User: Which surface does this nanobody cover on its target, a DUF1667 domain-containing protein from Marinitoga?

Target: MSSSQNLVKELTCVRCPLGCKVRIEYTEELEVIDVAGNKCPRGREYAIQEISDPHRILVTSVKVKNGKYPLASIKTTEAIPLRLFDEAMRIIEKLEIEAPVKMGDIIIENFLDTGANLIVTRSIERL

Starting nanobody: QVKLQESGGGLVQPGESLTLSCAVSVRRLYFYSMGWYRQAPGKQREMVASITTDGIPDYLDSVKGRFTVSRDNTKNTVKLQMNSLKPEDTAIYYCNAMRPRYGGFEDYWGQGTQVTVSS

This is the structural model for those sequences.
């Protein structure tokens, strides 16, 4: 009954074309208990990183004032910790950028102190 | 391009210690999980130690308790403290940096540093 302290996740390793299905058992404190299914140490490394501190490119939209379209596609220039996504979205929801914007324009440098920039991925002309 | 430079290798006697260091030419090491691999002649490269972006280490069973991996994100360095060295630890040691990406990852290697434990 008290299995809530041991968690299990199944992942597909993306480090090579084999696509090993890796099972990792760990505690709520992120202590690794067991890793199985990996055919090389890179699969184990991948699994541990994914349960510990997953990083992702944030891709979303931001409001555009006086633009031909009301939203611009944006992304981070680097993967950032997934644990920061809620804070990132709260900041982005309050942003409004002024048209025109050009693909590659930096909206925020060093976003959330990660070293990644938040950039525009679609140009939008002014009305 | 990310560049990794290992240092601290050498020739030692059994039971002695070495500290390997890896300097990483990036703006922020924060994005990278780091690892130490080794390869002896005629053998496959094997992972010796790894450390996640947030500092969770993992070790090859045969080195647990003897080796310690650490990272300094302000100096962009990773270290491997190797204690109680054995002849079986003789190998070229490589620093590895990995950054996960959507649908894949980026992977970078150093040139390696030789560790020789005499018998």
């Amino acid at each position: 009954m008290s299995s809530s302290q041991n968690l299990v996740k199944e992942l597909t390793c993306v480090r090579c074309p084999l696509g090993c299905k890796v099972r990792i058992e760990y505690t709520e404190e992120l202590e690794v208990i067991d890793v199985a299914g990996n055919k090389c140490p890179r699969g184990r490394e991948y699994a541990i990183q994914e349960i510990s501190d997953p990083h992702r490119i944030l891709v979303t939209s931001v409001k555009v004032k006086n633009g031909k379209y009301p939203l611009a596609s944006i992304k981070t220039t680097e993967a950032i910790p997934l644990r920061l996504f809620d804070e990132a979205m709260r900041i982005i929801e309050k942003l409004e950028i002024e048209a025109p914007v050009k693909m590659g324009d930096i909206i925020i440098e060093n976003f959330l102190d990660t070293g990644a920039n938040l950039i525009v991925t679609r140009s939008i002309e002014r009305l | 391009q990310v560049k990794l430079q290992e240092s601290g290798g050498g020739l030692v006697q059994p039971g002695e210690s070495l500290t390997l260091s890896c300097a990483v030419s990036v703006r922020r090491l924060y994005f990278y999980s780091m690892g130490w691999y080794r390869q002896a002649p005629g053998k496959q490269r094997e992972m010796v130690a790894s450390i996640t972006t947030d500092g969770i280490p993992d070790y090859l069973d045969s080195v647990k308790g003897r080796f310690t991996v650490s990272r300094d994100n302000t100096k962009n360095t990773v270290k491997l403290q190797m204690n109680s060295l054995k002849p079986e630890d003789t190998a070229i040691y490589y620093c590895n940096a990995m950054r996960p990406r959507y649908g894949g990852f980026e992977d970078y290697w150093g040139q390696g540093t030789q560790v020789t434990v005499s018998s």

Model: It covers the target's helical face from R42 to S52, plus patches around R15, E78 to R83, and T114. Numbering runs sequentially along each chain, not by an antibody scheme. All structures and binding changes here are computed predictions rather than measurements.

User: The first round tries R28A, S50Y and T53M. Binder R28 touches target G115, S50 touches E45, and T53 hydrogen-bonds to Q49 and D53. What happens?

Model: The variant is predicted to bind worse and has no reliable pose. Methionine lacks threonine's hydrogen-bonding hydroxyl, which may matter, but any of the edits could be responsible.

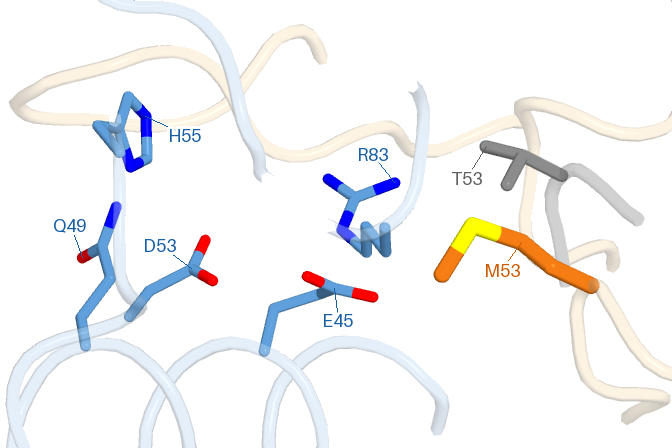
T53M near target Q49 and D53, with the old side chain gray, the new orange and target residues blue. In every panel, a dashed line is a polar contact in that particular model; the discussion ignores those that don't recur across predictions.

User: What about S33G with M98F? Binder S33 grazes target Q49, and M98 lies against R15.

Model: The calculation disfavors the pair. With the binder's placement uncertain, contacts cannot explain why.

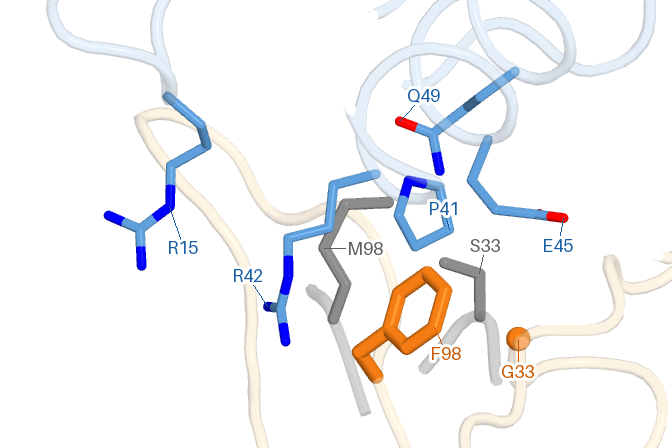
M98F and S33G with target R15 and Q49.

User: And S50H alone, where serine touches target E45?

Model: It is predicted to bind far worse, without a dependable pose. The larger ring may be hard to accommodate in the interface as it stands.

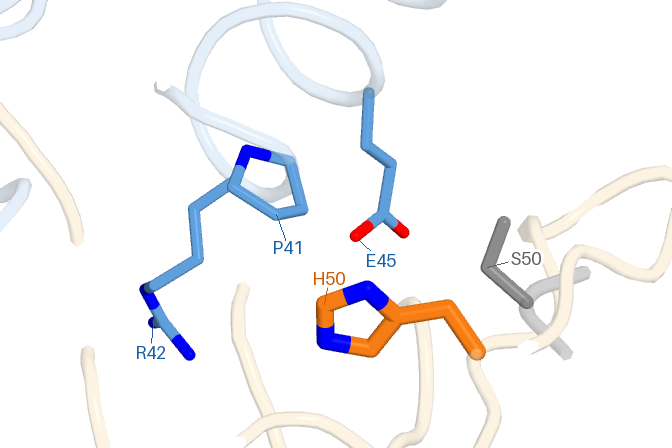
S50H beside target E45.

User: Binder F31 rests against target E78, T114 and G115. How does F31T fare?

Model: It is strongly disfavored, and no clear pose emerges. Small, polar threonine probably cannot replace the ring's nonpolar surface.

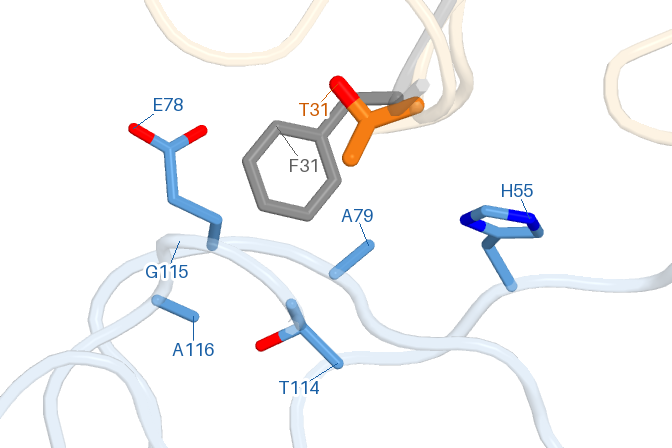
F31T overlaid on the earlier pose, near target E78 and T114.

User: Next come R99N and F105Q. Binder R99 forms a salt bridge with target E78, while F105 touches V14 and R15.

Model: Predicted binding is far worse, and the pose is unresolved. Losing the charge, the aromatic ring or both could account for it.

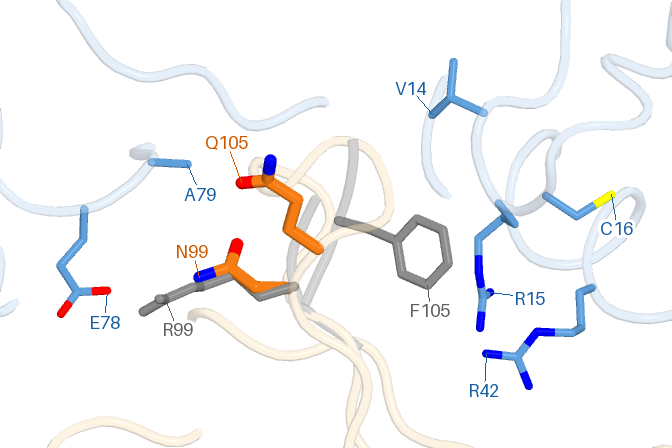
F105Q and R99N overlaid on the earlier pose, near target R15 and E78.

User: What of F31V with T53V, replacing the ring by target T114 and the hydroxyl by target Q49 and D53?

Model: The calculation strongly disfavors them and cannot place the binder reliably. Valine offers less surface than phenylalanine and lacks threonine's hydroxyl, so both sites may suffer.

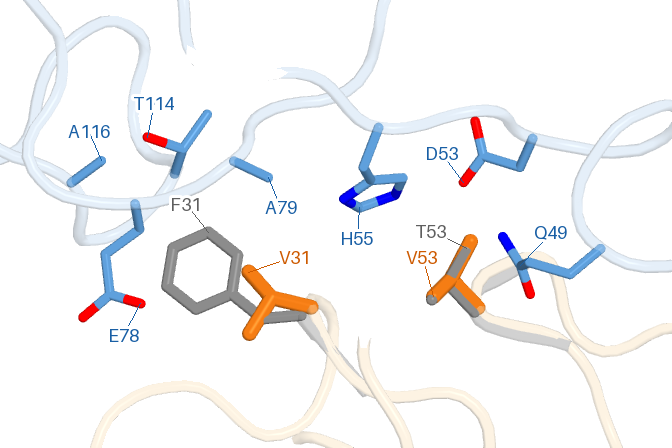
F31V and T53V overlaid on the earlier pose, near target T114, Q49 and D53.

User: And D54R, I56T and M98Y? Binder D54 hydrogen-bonds to target S52 near the like-charged D53, I56 brushes I48 and S52, and M98 touches R15.

Model: This variant is predicted to bind far worse. No trustworthy pose shows which edit is responsible, and the starting nanobody remains the best design so far.

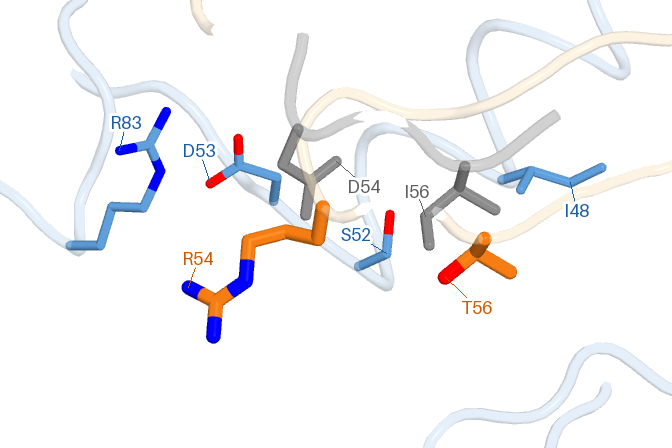
D54R and I56T with target I48, S52 and D53.

User: Consider F31L, D54M and M98D, where the old residues meet target T114, S52 and R15, respectively.

Model: Together they are predicted to bind better, and all carry forward. Binder L31 touches target P81 and T114, M54 lies against S52, D53 and R83, and D98 forms a salt bridge with R15. Binder Y30 trades its P81 contact for a hydrogen bond to the target's D113 backbone. Removing an acid beside D53 and adding one beside R15 plausibly improves the charge match, though no edit is isolated.

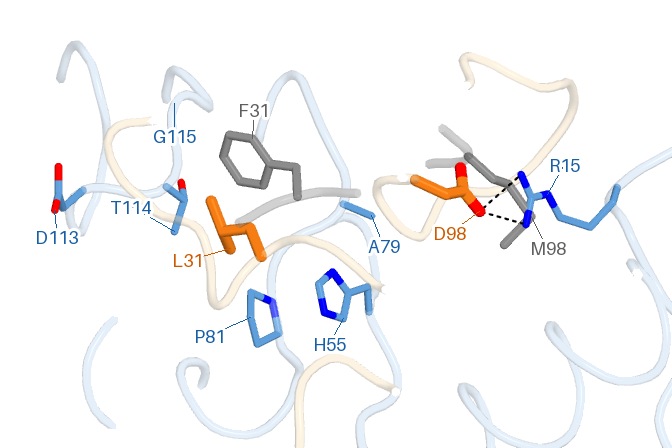
F31L and M98D with target P81, T114 and R15.

User: In that design, binder F105 leans on target R15 and R42. What does F105E do?

Model: It is heavily disfavored, leaving the pose uncertain. An acid might seem suited to arginines, but their flat charged groups and aliphatic stems may be better served here by a ring.

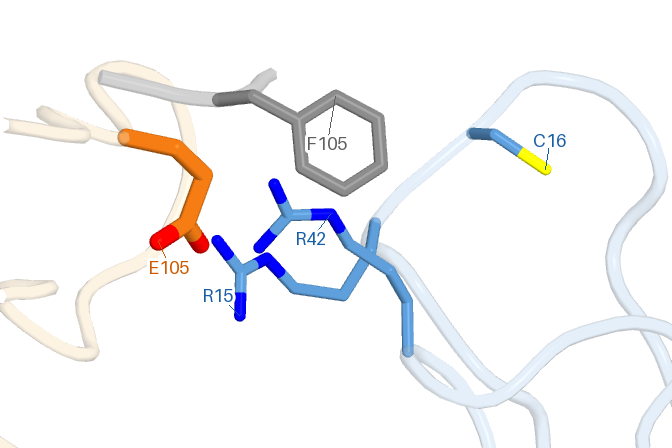
F105E overlaid on the earlier pose, near target R15 and R42.

User: How about G104I? The glycine's backbone hydrogen-bonds to target R15.

Model: Predicted binding is worse. I104 finds no lasting target contact, and contacts around binder Y30 and L31 rearrange. Glycine may allow a loop shape that branched isoleucine resists.

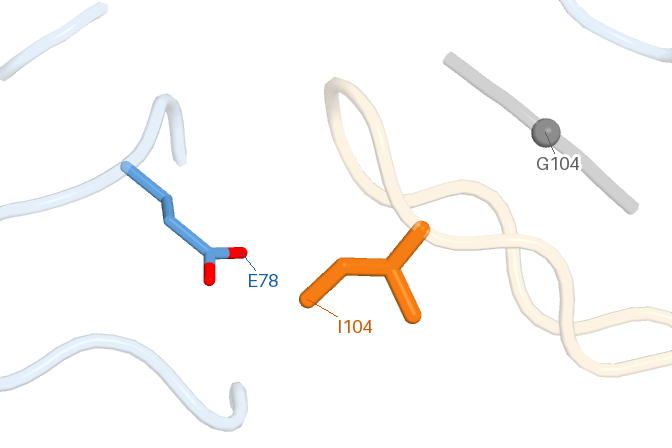
G104I near target E78, with the old binder overlaid on the new pose.

User: This round pairs T53S with P100I. Binder T53 hydrogen-bonds to target Q49 and D53, and P100 touches Q49 and H55.

Model: The pair is disfavored by the calculation. S53 keeps the hydrogen bonds, but I100 meets target V14, R15 and Y46 instead. The pose shifts, and binder L31 loses P81 and T114. Proline may help hold CDR3 in place, although the edits' effects cannot be separated.

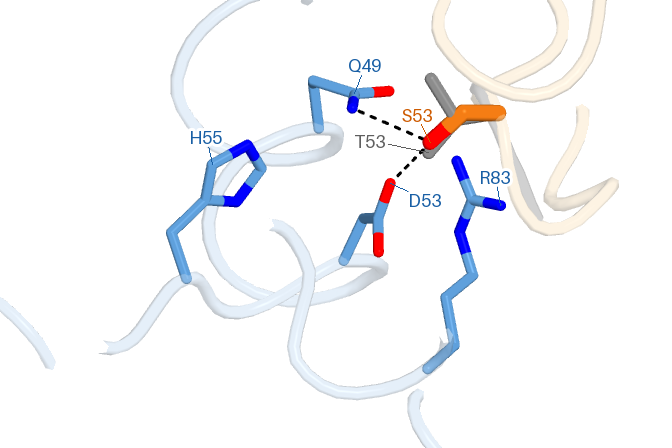
T53S with target Q49 and D53.

User: What about L31F, M54D and D98L? Binder L31 touches target P81 and T114, M54 touches S52, D53 and R83, and D98 pairs with R15.

Model: They are predicted to bind far worse, with no credible pose. Together they remove the acid that pairs with R15 and restore the one near D53, which fits the charge explanation without proving it.

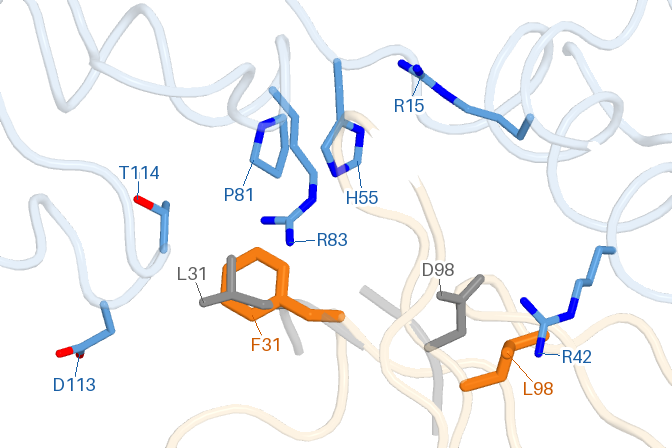
L31F and D98L with target P81, T114 and R15.

User: And S50H on the best design so far, where serine has no persistent target contact?

Model: This time the calculation favors it, and it is kept. H50 sits against target E45 and hydrogen-bonds to it, while binder T52 gains a contact with S52 that M54 loses. The same edit is strongly disfavored in the starting design, so the edits at 31, 54 and 98 may seat the binder in a way that lets histidine's reach help.

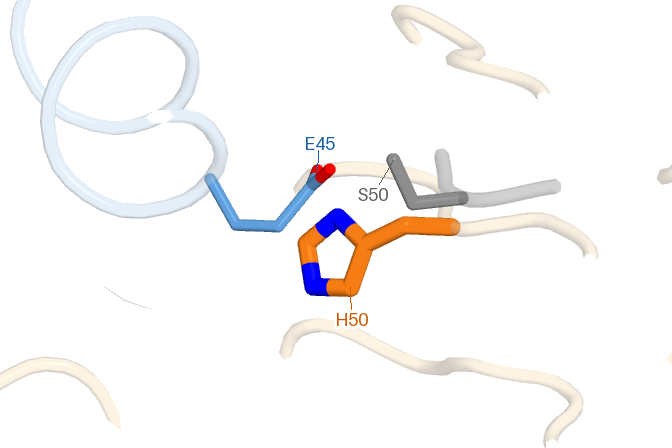
S50H beside target E45.

User: Next are P100F, R101G and Y102D. Binder P100 contacts target Q49 and H55, R101 skims V14 and R15, and Y102 touches V14.

Model: Predicted binding is much worse, and the placement is unclear. Replacing proline while adding glycine could loosen CDR3, but no contacts confirm that.

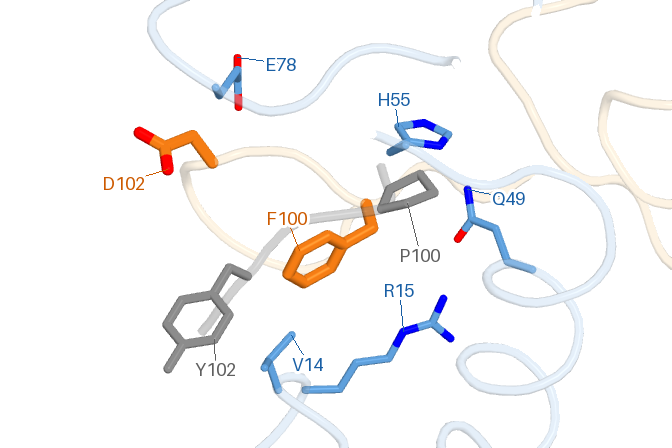
P100F and Y102D with target V14, Q49 and H55.

User: What about Y30Q with T53N? Binder Y30 hydrogen-bonds to the target's D113 backbone, and T53 to Q49 and D53.

Model: The pair is strongly disfavored and yields no convincing pose. Both amides can form hydrogen bonds, but perhaps not with the geometry needed.

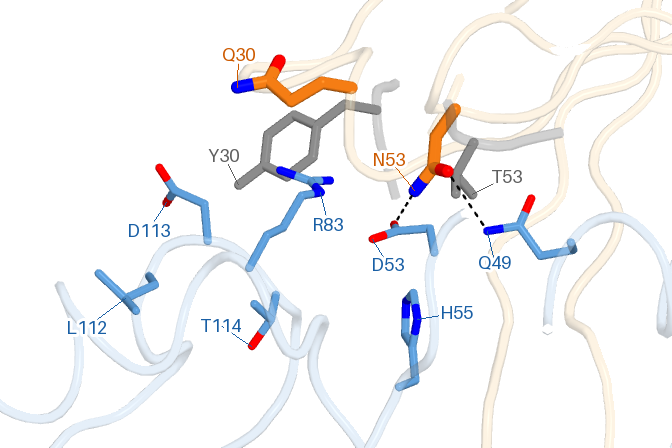
T53N and Y30Q with target Q49, D53 and D113.

User: And Y30D with T53S, starting from those same contacts?

Model: This variant is predicted to bind better and becomes the best design so far. D30 makes a salt bridge and a backbone hydrogen bond with target R83, while S53 preserves the bonds to Q49 and D53. Elsewhere, binder R28 loses a salt bridge with D113, and G104 its bond to R15. The new charge pair is a plausible cause, but Y30D is never tried alone.

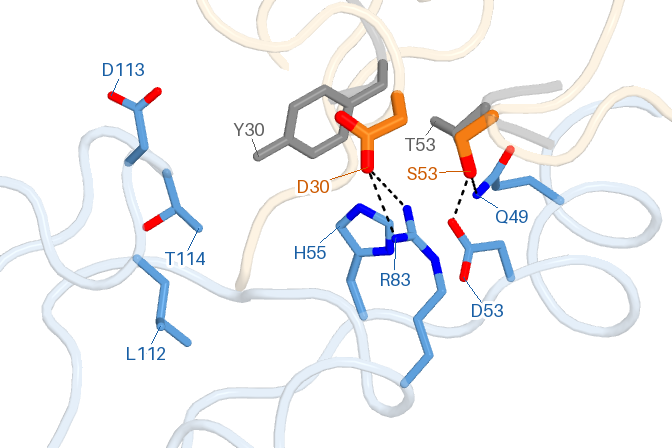
T53S and Y30D with target Q49, D53 and R83.

User: How do T52A and M54D fare? Binder T52 nestles against target I48, Q49 and S52, hydrogen-bonding to S52, and M54 touches D53 and R83.

Model: The calculation strongly disfavors them. A52 retains only Q49, and D54 hydrogen-bonds to S52 but gives up methionine's contacts. Thinner packing on the helix and an acid returning near target D53 may both contribute.

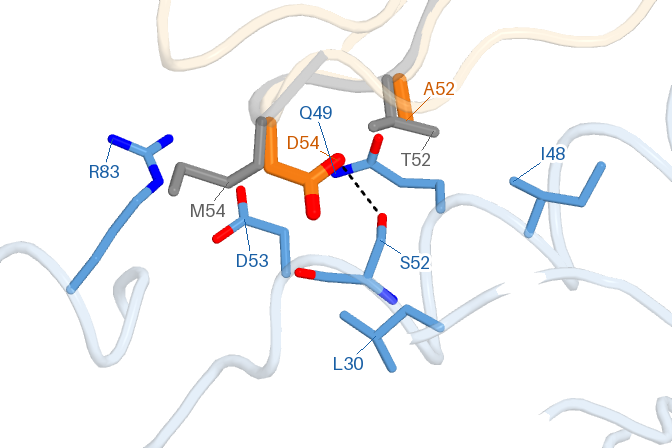
T52A and M54D with target I48, Q49, S52 and D53.

User: Which design is best overall?

Model: The one carrying Y30D, F31L, S50H, T53S, D54M and M98D. It is predicted to bind far better than the start, with moderate confidence in its modelled interface.

Final nanobody: QVKLQESGGGLVQPGESLTLSCAVSVRRLDLYSMGWYRQAPGKQREMVAHITSMGIPDYLDSVKGRFTVSRDNTKNTVKLQMNSLKPEDTAIYYCNADRPRYGGFEDYWGQGTQVTVSS

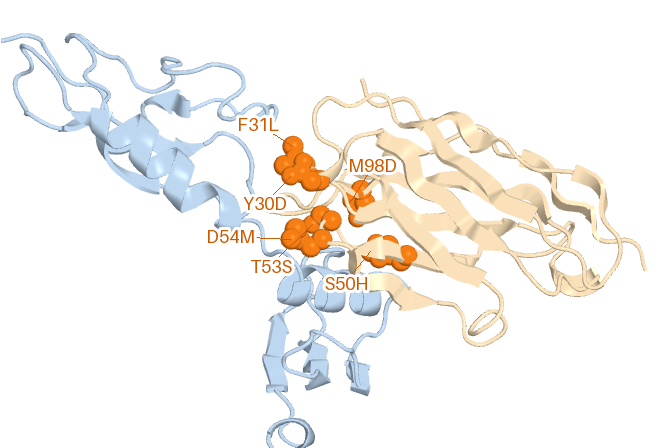
The final complex, with the target pale blue, the binder pale orange and side chains that differ from the start as orange spheres.

User: So what does this target want from a binder?

Model: The predictions favor acids facing its arginines: binder D30 with target R83, D98 with R15, D58 with R44, and D107 with R42. Position 105 is an exception, where phenylalanine is preferred to glutamate.

Along the target helix, they favor small hydroxyl side chains at binder 52 and 53, uncharged methionine at 54, and histidine at 50 facing E45, provided the surrounding interface suits it. Binder 31 appears to need a sizable nonpolar side chain against T114.

They disfavor designs that shrink 31 to threonine or valine, return an acid to 54, or replace P100 or G104. Many of these preferences come from combined edits, so they are less certain for any single position.